Scientist: The target is a flavodoxin-like domain-containing protein from Secundilactobacillus: MTAKNLIAFYSWSGNTEALATAISHLTDSDVYEIKVPADTFSDDMYATSDIAKQQLANNQLPSLSGQVPDVSQYEHVFVGGPTWSGAPSTPVLRFLNAIKDSPVTLIPFYTHAGTAGGYEQAFAKAAAQSHVLKGFGTSGYGVGHAESQVKAWLNRIGID

The starting minibinder is: QLNLDNKKVMFEYYNQVKEEFLKSPEEAMEYFKKNAKNLSYDAKVMILYVMRMFDVSEEKIKEVGKAIGVDYEEAKAEVERYEDVFGIQ

Co-folded model of the target and the binder:
């Protein structure tokens, strides 16, 4: 027996993982961490930003480590990550591409370092044929105070 | 744009500014208003970037910038570049 929902997330520093944990406390969800091979990014933010920009410029999204779960069994799939240059992180983009042939209701969640830019628009574009609900974004400061806002958001989009 | 040594120094300063804001954003802003006027331009811009990270309003960022000698509208592009890099987190 699986949960009603899946929470899939990528986190570079732990900020998005904290947001995923808050959602998991409020929903009936399985949790899946989107991982990349150890040498994909750097431990330096400047270098990682450059790597991600090159991945996008070359249309070469990173490989994912491990097996992507079968999303077709879930009522909703939450998909989260940090906001990279106003858009989903490249591991999240790779995950969305991996599930593109299994249409499902997707719900973005994201952390950002100032503004989210056009994150939800870019997410919906990458989601292909899947239906996308209104997401939830918060800053790195906001993630520590987000649980009541997450609860309100989940009620607004009809989850639970 | 930054070489390796300059990136290291600015990252260390970013963490110092961030730690002050984690304690209290209001107290950090008052401290920097009084004490940051003679810092380098790059250090001042970093303070303004951390204010955005902590959801400080644009009007307050402009106010603090004015107090420390930085026009926030002129510095916005550099603040946004920090957002790209530190948004990796």
């Amino acid at each position: 027996m699986t949960a009603k929902n899946l929470i899939a997330f990528y986190s570079w520093s732990g900020n998005t993982e904290a947001l995923a944990t808050a959602i998991s406390h409020l929903t009936d969800s399985d949790v899946y961490e989107i991982k990349v091979p150890a040498d994909t990014f750097s431990d330096d933010m400047y270098a990682t930003s450059d790597i991600a920009k090159q991945q996008l410029a070359n249309n070469q999204l990173p490989s994912l480590s491990g097996q992507v779960p079968d999303v077709s069994q879930y009522e909703h799939v939450f998909v989260g990550g940090p906001t990279w240059s106003g858009a989903p992180s490249t591991p999240v983009l790779r995950f969305l591409n991996a599930i593109k042939d299994s249409p499902v209701t997707l719900i973005p969640f994201y952390t950002h370092a100032g503004t989210a830019g056009g994150y939800e628009q870019a997410f919906a574009k990458a989601a292909a044929q899947s239906h996308v609900l209104k997401g939830f974004g918060t800053s790195g400061y906001g993630v520590g105070h987000a649980e009541s806002q997450v609860k309100a958001w989940l009620n607004r989009i009809g989850i639970d | 744009q930054l070489n390796l040594d300059n990136k290291k120094v600015m990252f260390e300063y970013y963490n110092q500014v961030k730690e002050e804001f984690l304690k209290s954003p209001e107290e950090a802003m008052e401290y920097f208003k009084k004490n940051a006027k003679n810092l380098s331009y790059d250090a001042k811009v970093m303070i303004l970037y951390v204010m955005r990270m902590f959801d400080v309003s644009e009007e307050k960022i402009k106010e603090v910038g004015k107090a420390i000698g930085v026009d926030y509208e002129e510095a916005k592009a550099e603040v946004e570049r920090y957002e790209d890099v530190f948004g990796i987190q």

Colleague: All structures and binding outcomes here are computed, not measured.

Scientist: What happens with F54M, D55G and V85F?

Colleague: That design ranks far worse than the start, which remains the running best. Originally, the binder's Phe54 rests against the target's Tyr141, and Val85 against its Met45 and Tyr46, while Asp55 has no lasting contact. The variant cannot be placed reliably, so the cause is unclear.

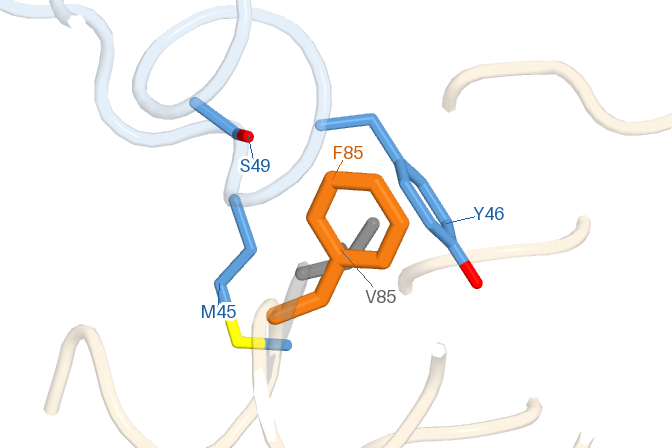
V85F beside target Met45, Tyr46 and Ser49, with the old side chain gray, the new orange and the target blue. Dashes in these pictures mark polar contacts in a single prediction; only those that persist from model to model count as bonds in the text.

Scientist: And K7R, D55G and I88V?

Colleague: This ranks better and becomes the running best. Arg7, in binder helix 1, lies against target Tyr46 as lysine did. The smaller Val88, in helix 5, keeps isoleucine's packing on target Trp12, Met45, Thr48, Ser49 and Trp84, and its backbone hydrogen bond to Trp84. Loop residue Gly55 stays clear, so the contacts don't explain the gain.

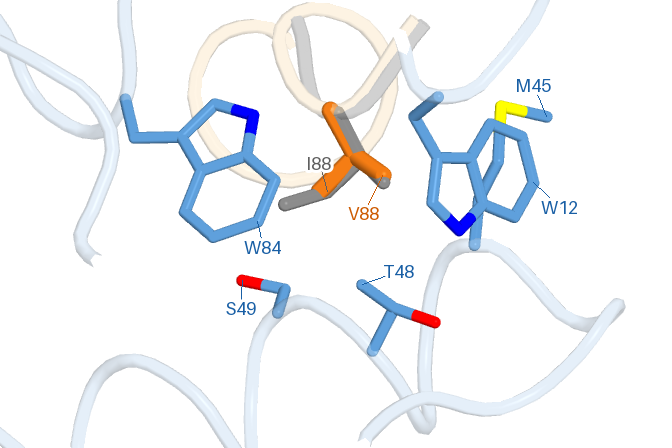
I88V among target Trp12, Met45, Thr48, Ser49 and Trp84.

Scientist: What about adding F11T and F54W?

Colleague: The design is superior by the score, and both edits carry forward. Thr11 only grazes target Met45, where phenylalanine packed, while Trp54 in helix 3 offers target Tyr141 a broader ring. The binder's Arg7 also gains a salt bridge to Asp50, its Tyr14 meets Met45, and its Phe86 reaches Tyr46. Shrinking position 11 may let these neighbors settle closer.

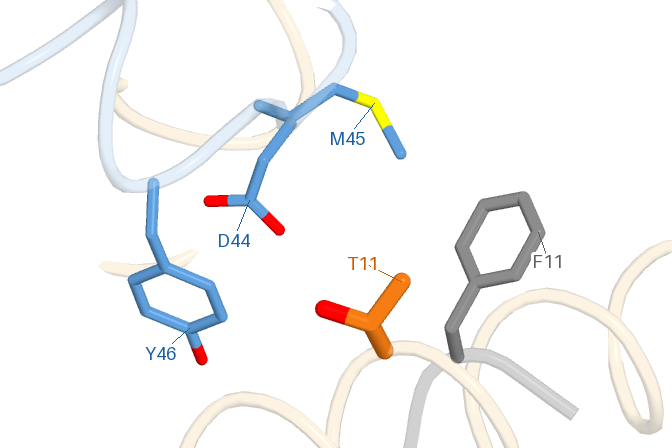
F11T near target Asp44, Met45 and Tyr46.

Scientist: How do Y14N, R52K and E83W fare?

Colleague: They rank far worse and are dropped. In the running best, Tyr14 covers target Met45, Arg52 skims Gly114 and Thr115, and Glu83 hydrogen-bonds to Thr115's side chain and backbone. Tryptophan lacks glutamate's accepting oxygens and asparagine offers little packing surface, but no dependable pose emerges to show what matters.

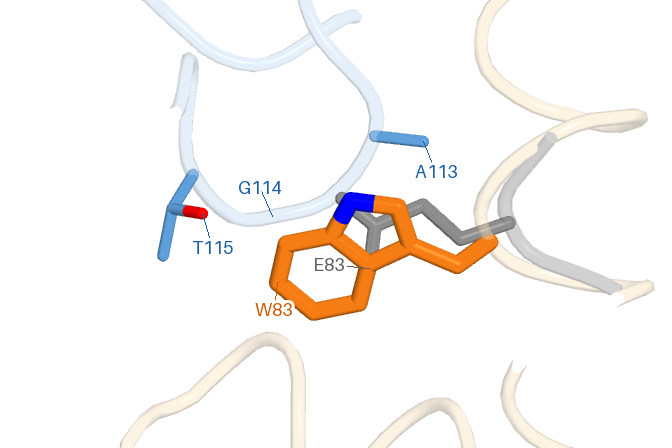
E83W by target Ala113, Gly114 and Thr115.

Scientist: What of N15E, Y49F and R52H?

Colleague: This design ranks better, making it the running best. In helix 3, Phe49 trades tyrosine's hydrogen bond to the target's Ala113 backbone for packing on that residue, and His52 settles against Gly114, which arginine only skimmed. Glu15 brushes Met45, where asparagine had no stable contact. Flat rings may suit this loop of small residues, though no edit is isolated.

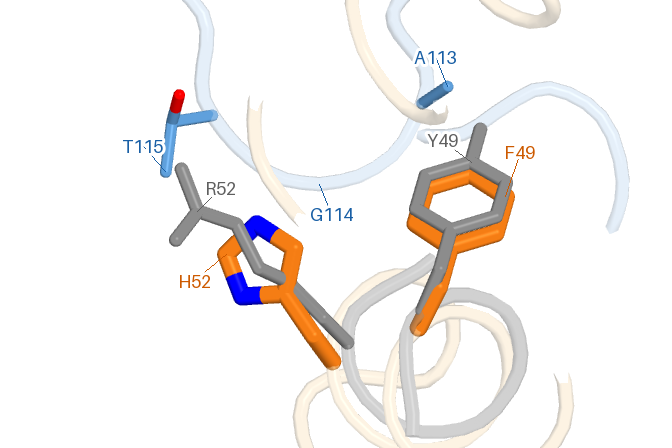
R52H and Y49F along target Ala113, Gly114 and Thr115.

Scientist: Then R7L with E83Q?

Colleague: It is far inferior by the score, so neither stays. Leu7 still meets target Tyr46 but cannot pair with Asp50. Gln83 loses the hydrogen bonds to Thr115 and hardly reaches that loop, and binder Val88 slips off Met45. Either lost charge could be responsible.

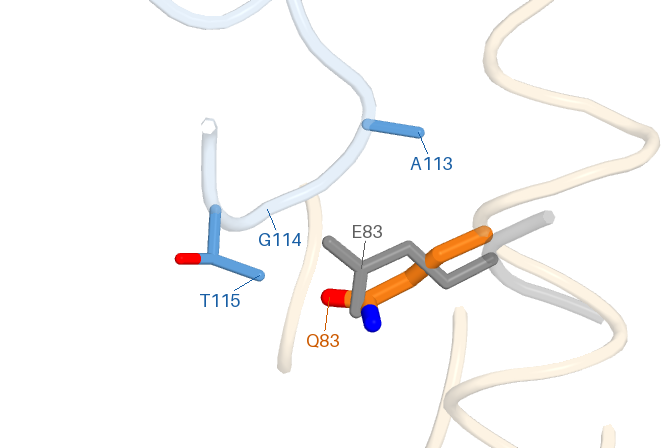
E83Q near target Ala113, Gly114 and Thr115.

Scientist: How about F49H and F86Y?

Colleague: The pair ranks far worse and is discarded. His49 loses phenylalanine's contact with target Ala113, while Tyr86 keeps Met45 and Tyr46. That points toward the smaller, more polar ring at 49, without clearing the added hydroxyl at 86.

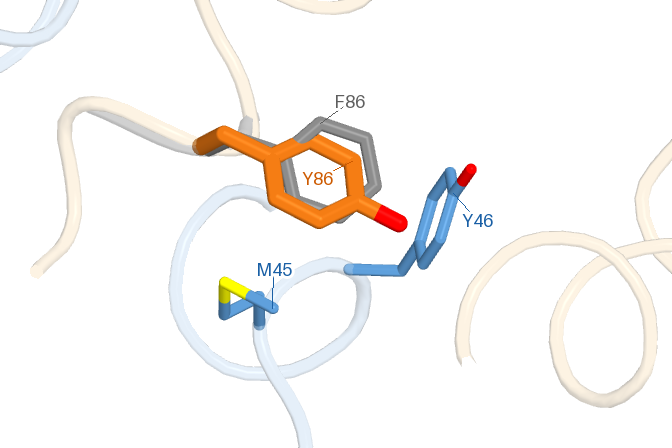
F86Y beside target Met45 and Tyr46.

Scientist: And Y14I, F49K and Q89H?

Colleague: Far worse in rank, so the running best holds. The edits remove the rings against target Met45 and Ala113, and replace the terminal Gln89, which touches Ser13 and Met45. Lysine may suit a nonpolar contact poorly, but the variant's placement is too uncertain to tell.

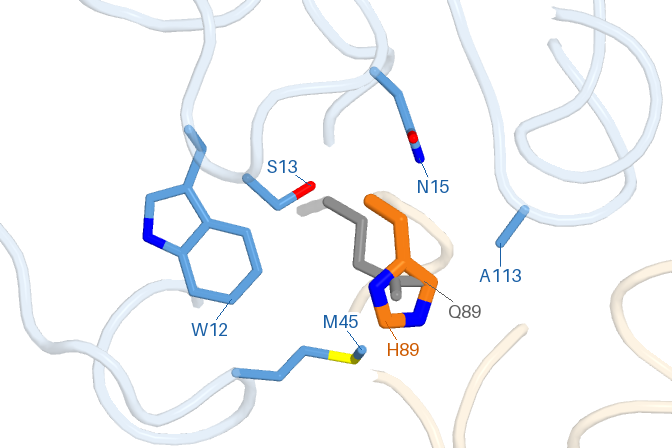
Q89H near target Trp12, Ser13, Asn15 and Met45.

Scientist: What do H52N and G87F do?

Colleague: They leave the design far inferior by the score, and are set aside. Asparagine replaces the ring against target Gly114. Binder Gly87 lies close to target Pro82, Thr83, Trp84 and Ala113, where phenylalanine may not fit. That is inference, as no trustworthy pose results.

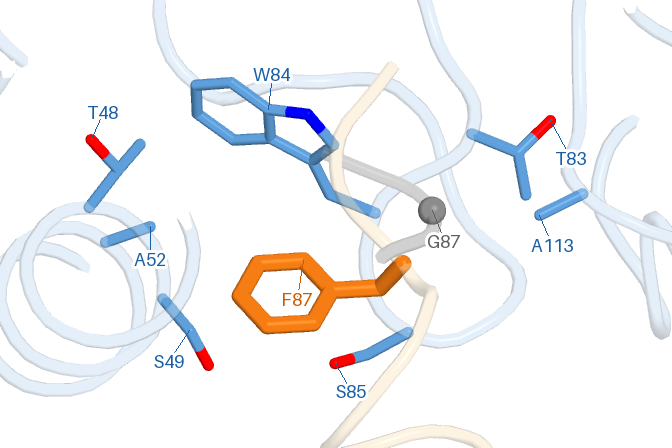
G87F near target Thr83, Trp84, Ser85 and Ala113.

Scientist: What about R7Y and E83L?

Colleague: This ranks far worse and isn't kept. Tyrosine cannot reproduce arginine's salt bridge to target Asp50, nor leucine glutamate's hydrogen bonds to Thr115. Their loss may explain why the model finds no convincing arrangement.

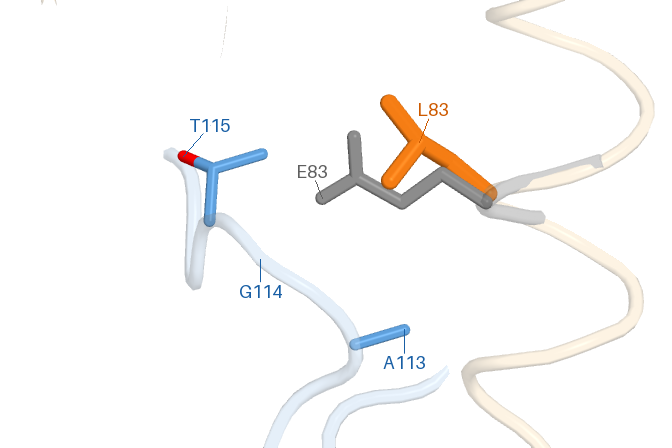
E83L by target Ala113, Gly114 and Thr115.

Scientist: And F86M with G87D?

Colleague: By the score it is far inferior, and the running best stands. Methionine replaces the ring on target Met45 and Tyr46, and aspartate puts a charge where glycine sat near Trp84. Burying that charge could be costly, but the new contacts are unresolved.

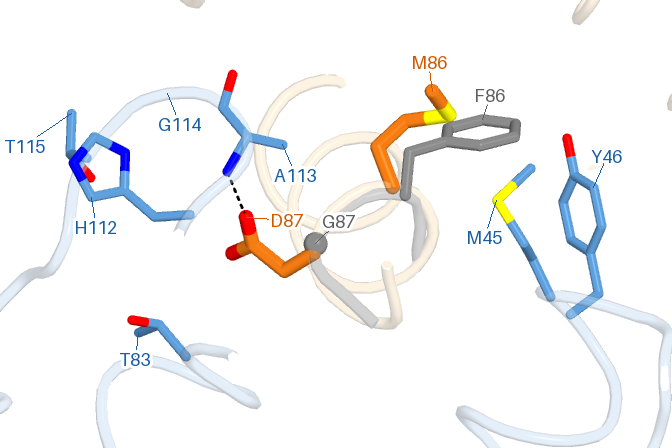
G87D and F86M with target Met45, Tyr46, Thr83 and Ala113.

Scientist: How does the design do with D84Q, F86W and Q89T?

Colleague: It ranks far worse and is dropped. Binder Asp84 has a salt bridge to target Lys53 and a hydrogen bond to Ser85; glutamine manages only a hydrogen bond to Lys53. Trp86 retains Met45 and Tyr46, but binder Tyr14 leaves Met45. Thr89 adds packing on target Trp12 and a backbone hydrogen bond to Asn15, evidently without compensating.

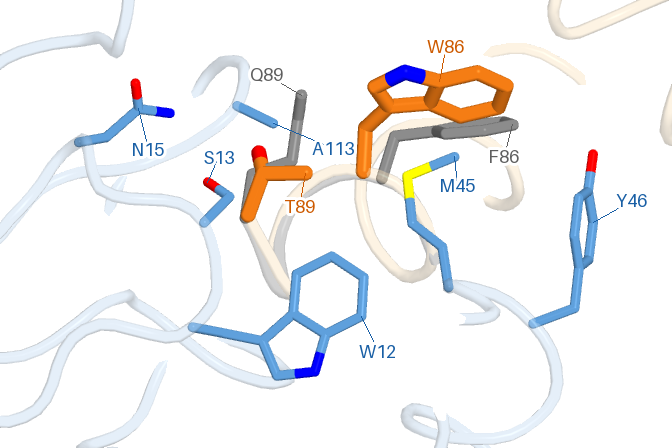
Q89T and F86W with target Trp12, Ser13, Asn15, Met45 and Tyr46.

Scientist: What if F86W comes with R7Q?

Colleague: That is also far inferior by the score and goes no further. Gln7 keeps target Tyr46 but loses the Asp50 salt bridge. Trp86 packs where phenylalanine did, and binder Tyr14 again leaves Met45, hinting that the larger ring crowds it.

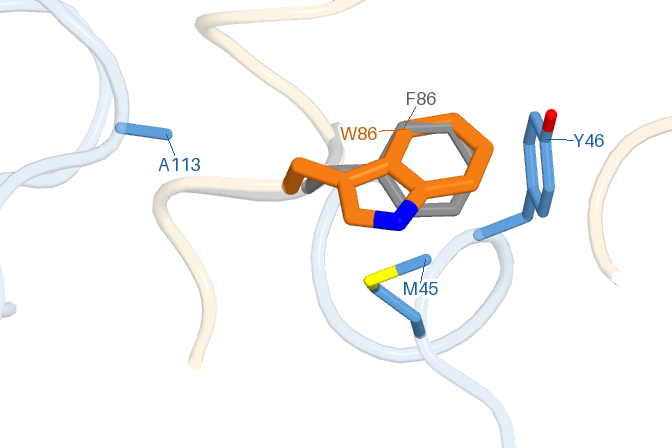
F86W with target Met45, Tyr46 and Ala113.

Scientist: What about E15Q, F49Q and E83R?

Colleague: They rank far worse, so none is kept. Glu15 only brushes target Met45, so likelier causes are losing the ring on Ala113 and replacing the acceptor for Thr115 with a positively charged donor. No reliable pose is available to confirm this.

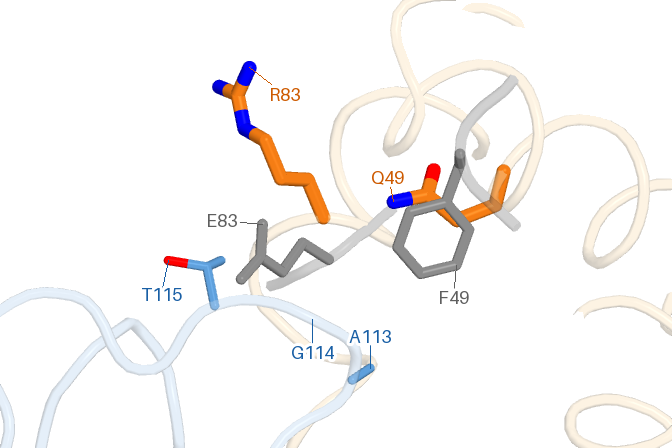
E83R and F49Q by target Ala113, Gly114 and Thr115.

Scientist: And M53W, W54L and F86D?

Colleague: The result is far inferior by the score and is discarded. The edits enlarge the methionine against target Ala113, shrink the ring against Tyr141, and put a charge at the largely nonpolar Met45 and Tyr46 patch. Any could disrupt packing, and the binder's position becomes uncertain.

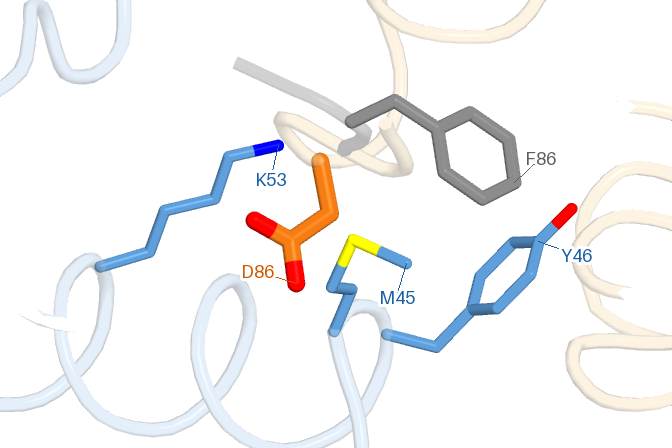
F86D laid onto the earlier design's pose, with target Met45, Tyr46 and Lys53.

Scientist: How do E83K, V85Y and V88M fare?

Colleague: They rank far worse, leaving the running best unchanged. Lysine reverses the charge facing target Thr115. Larger side chains replace the valines against Met45 and Tyr46 and against Thr48, Ser49 and Trp84. Crowding is plausible, though no firm pose shows it.

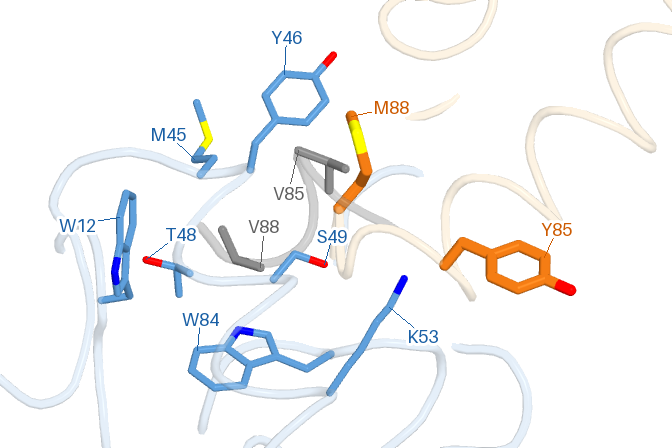
V88M and V85Y laid onto the earlier design's pose, with target Met45, Tyr46, Thr48, Ser49 and Trp84.

Scientist: And R7Y, E83D and V85I?

Colleague: This design is far inferior by the score and isn't kept. Tyr7 shifts to target Met45, abandoning Tyr46 and Asp50. The shorter Asp83 keeps both hydrogen bonds to Thr115 but loses Gly114. Ile85 packs as valine did, yet binder Tyr14 leaves Met45 and Phe86 leaves Tyr46. Preserving the Thr115 bonds is apparently not enough.

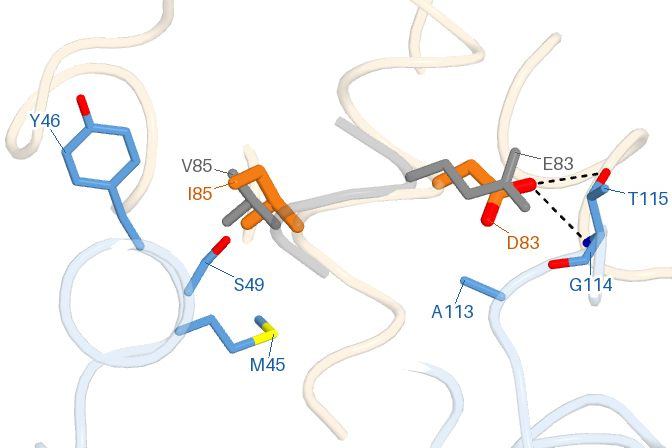
E83D and V85I with target Met45, Tyr46, Ala113, Gly114 and Thr115.

Scientist: Which design is best overall?

Colleague: It carries K7R, F11T, N15E, Y49F, R52H, F54W, D55G and I88V, and ranks far better than the start, with a confidently predicted interface: QLNLDNRKVMTEYYEQVKEEFLKSPEEAMEYFKKNAKNLSYDAKVMILFVMHMWGVSEEKIKEVGKAIGVDYEEAKAEVERYEDVFGVQ

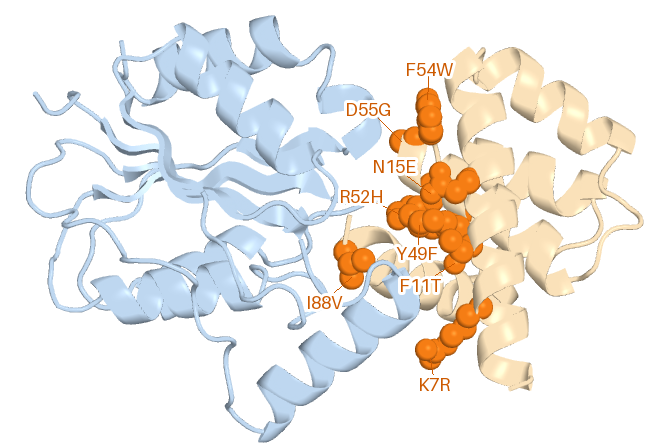
The whole final complex, with the target pale blue, the binder pale orange and side chains that differ from the start as orange spheres.

Scientist: What does this target want from a binder?

Colleague: The predictions favor nonpolar cover for target Met45 and Tyr46 from the binder's Tyr14, Val85 and Phe86, with compact Val88 against Trp84 and Gln89 at Ser13. In helix 3, they favor Phe49 and Met53 on target Ala113, His52 on Gly114, and Trp54 on Tyr141. Three charged binder residues supply polar anchors: Arg7 to Asp50, Glu83 to Thr115, and Asp84 to Lys53 and Ser85.

They disfavor designs that neutralize those charges, add bulk at binder positions 85 to 88, or put strongly polar side chains at 49 or 86. Since the edits always come in groups, each single-position preference remains an inference.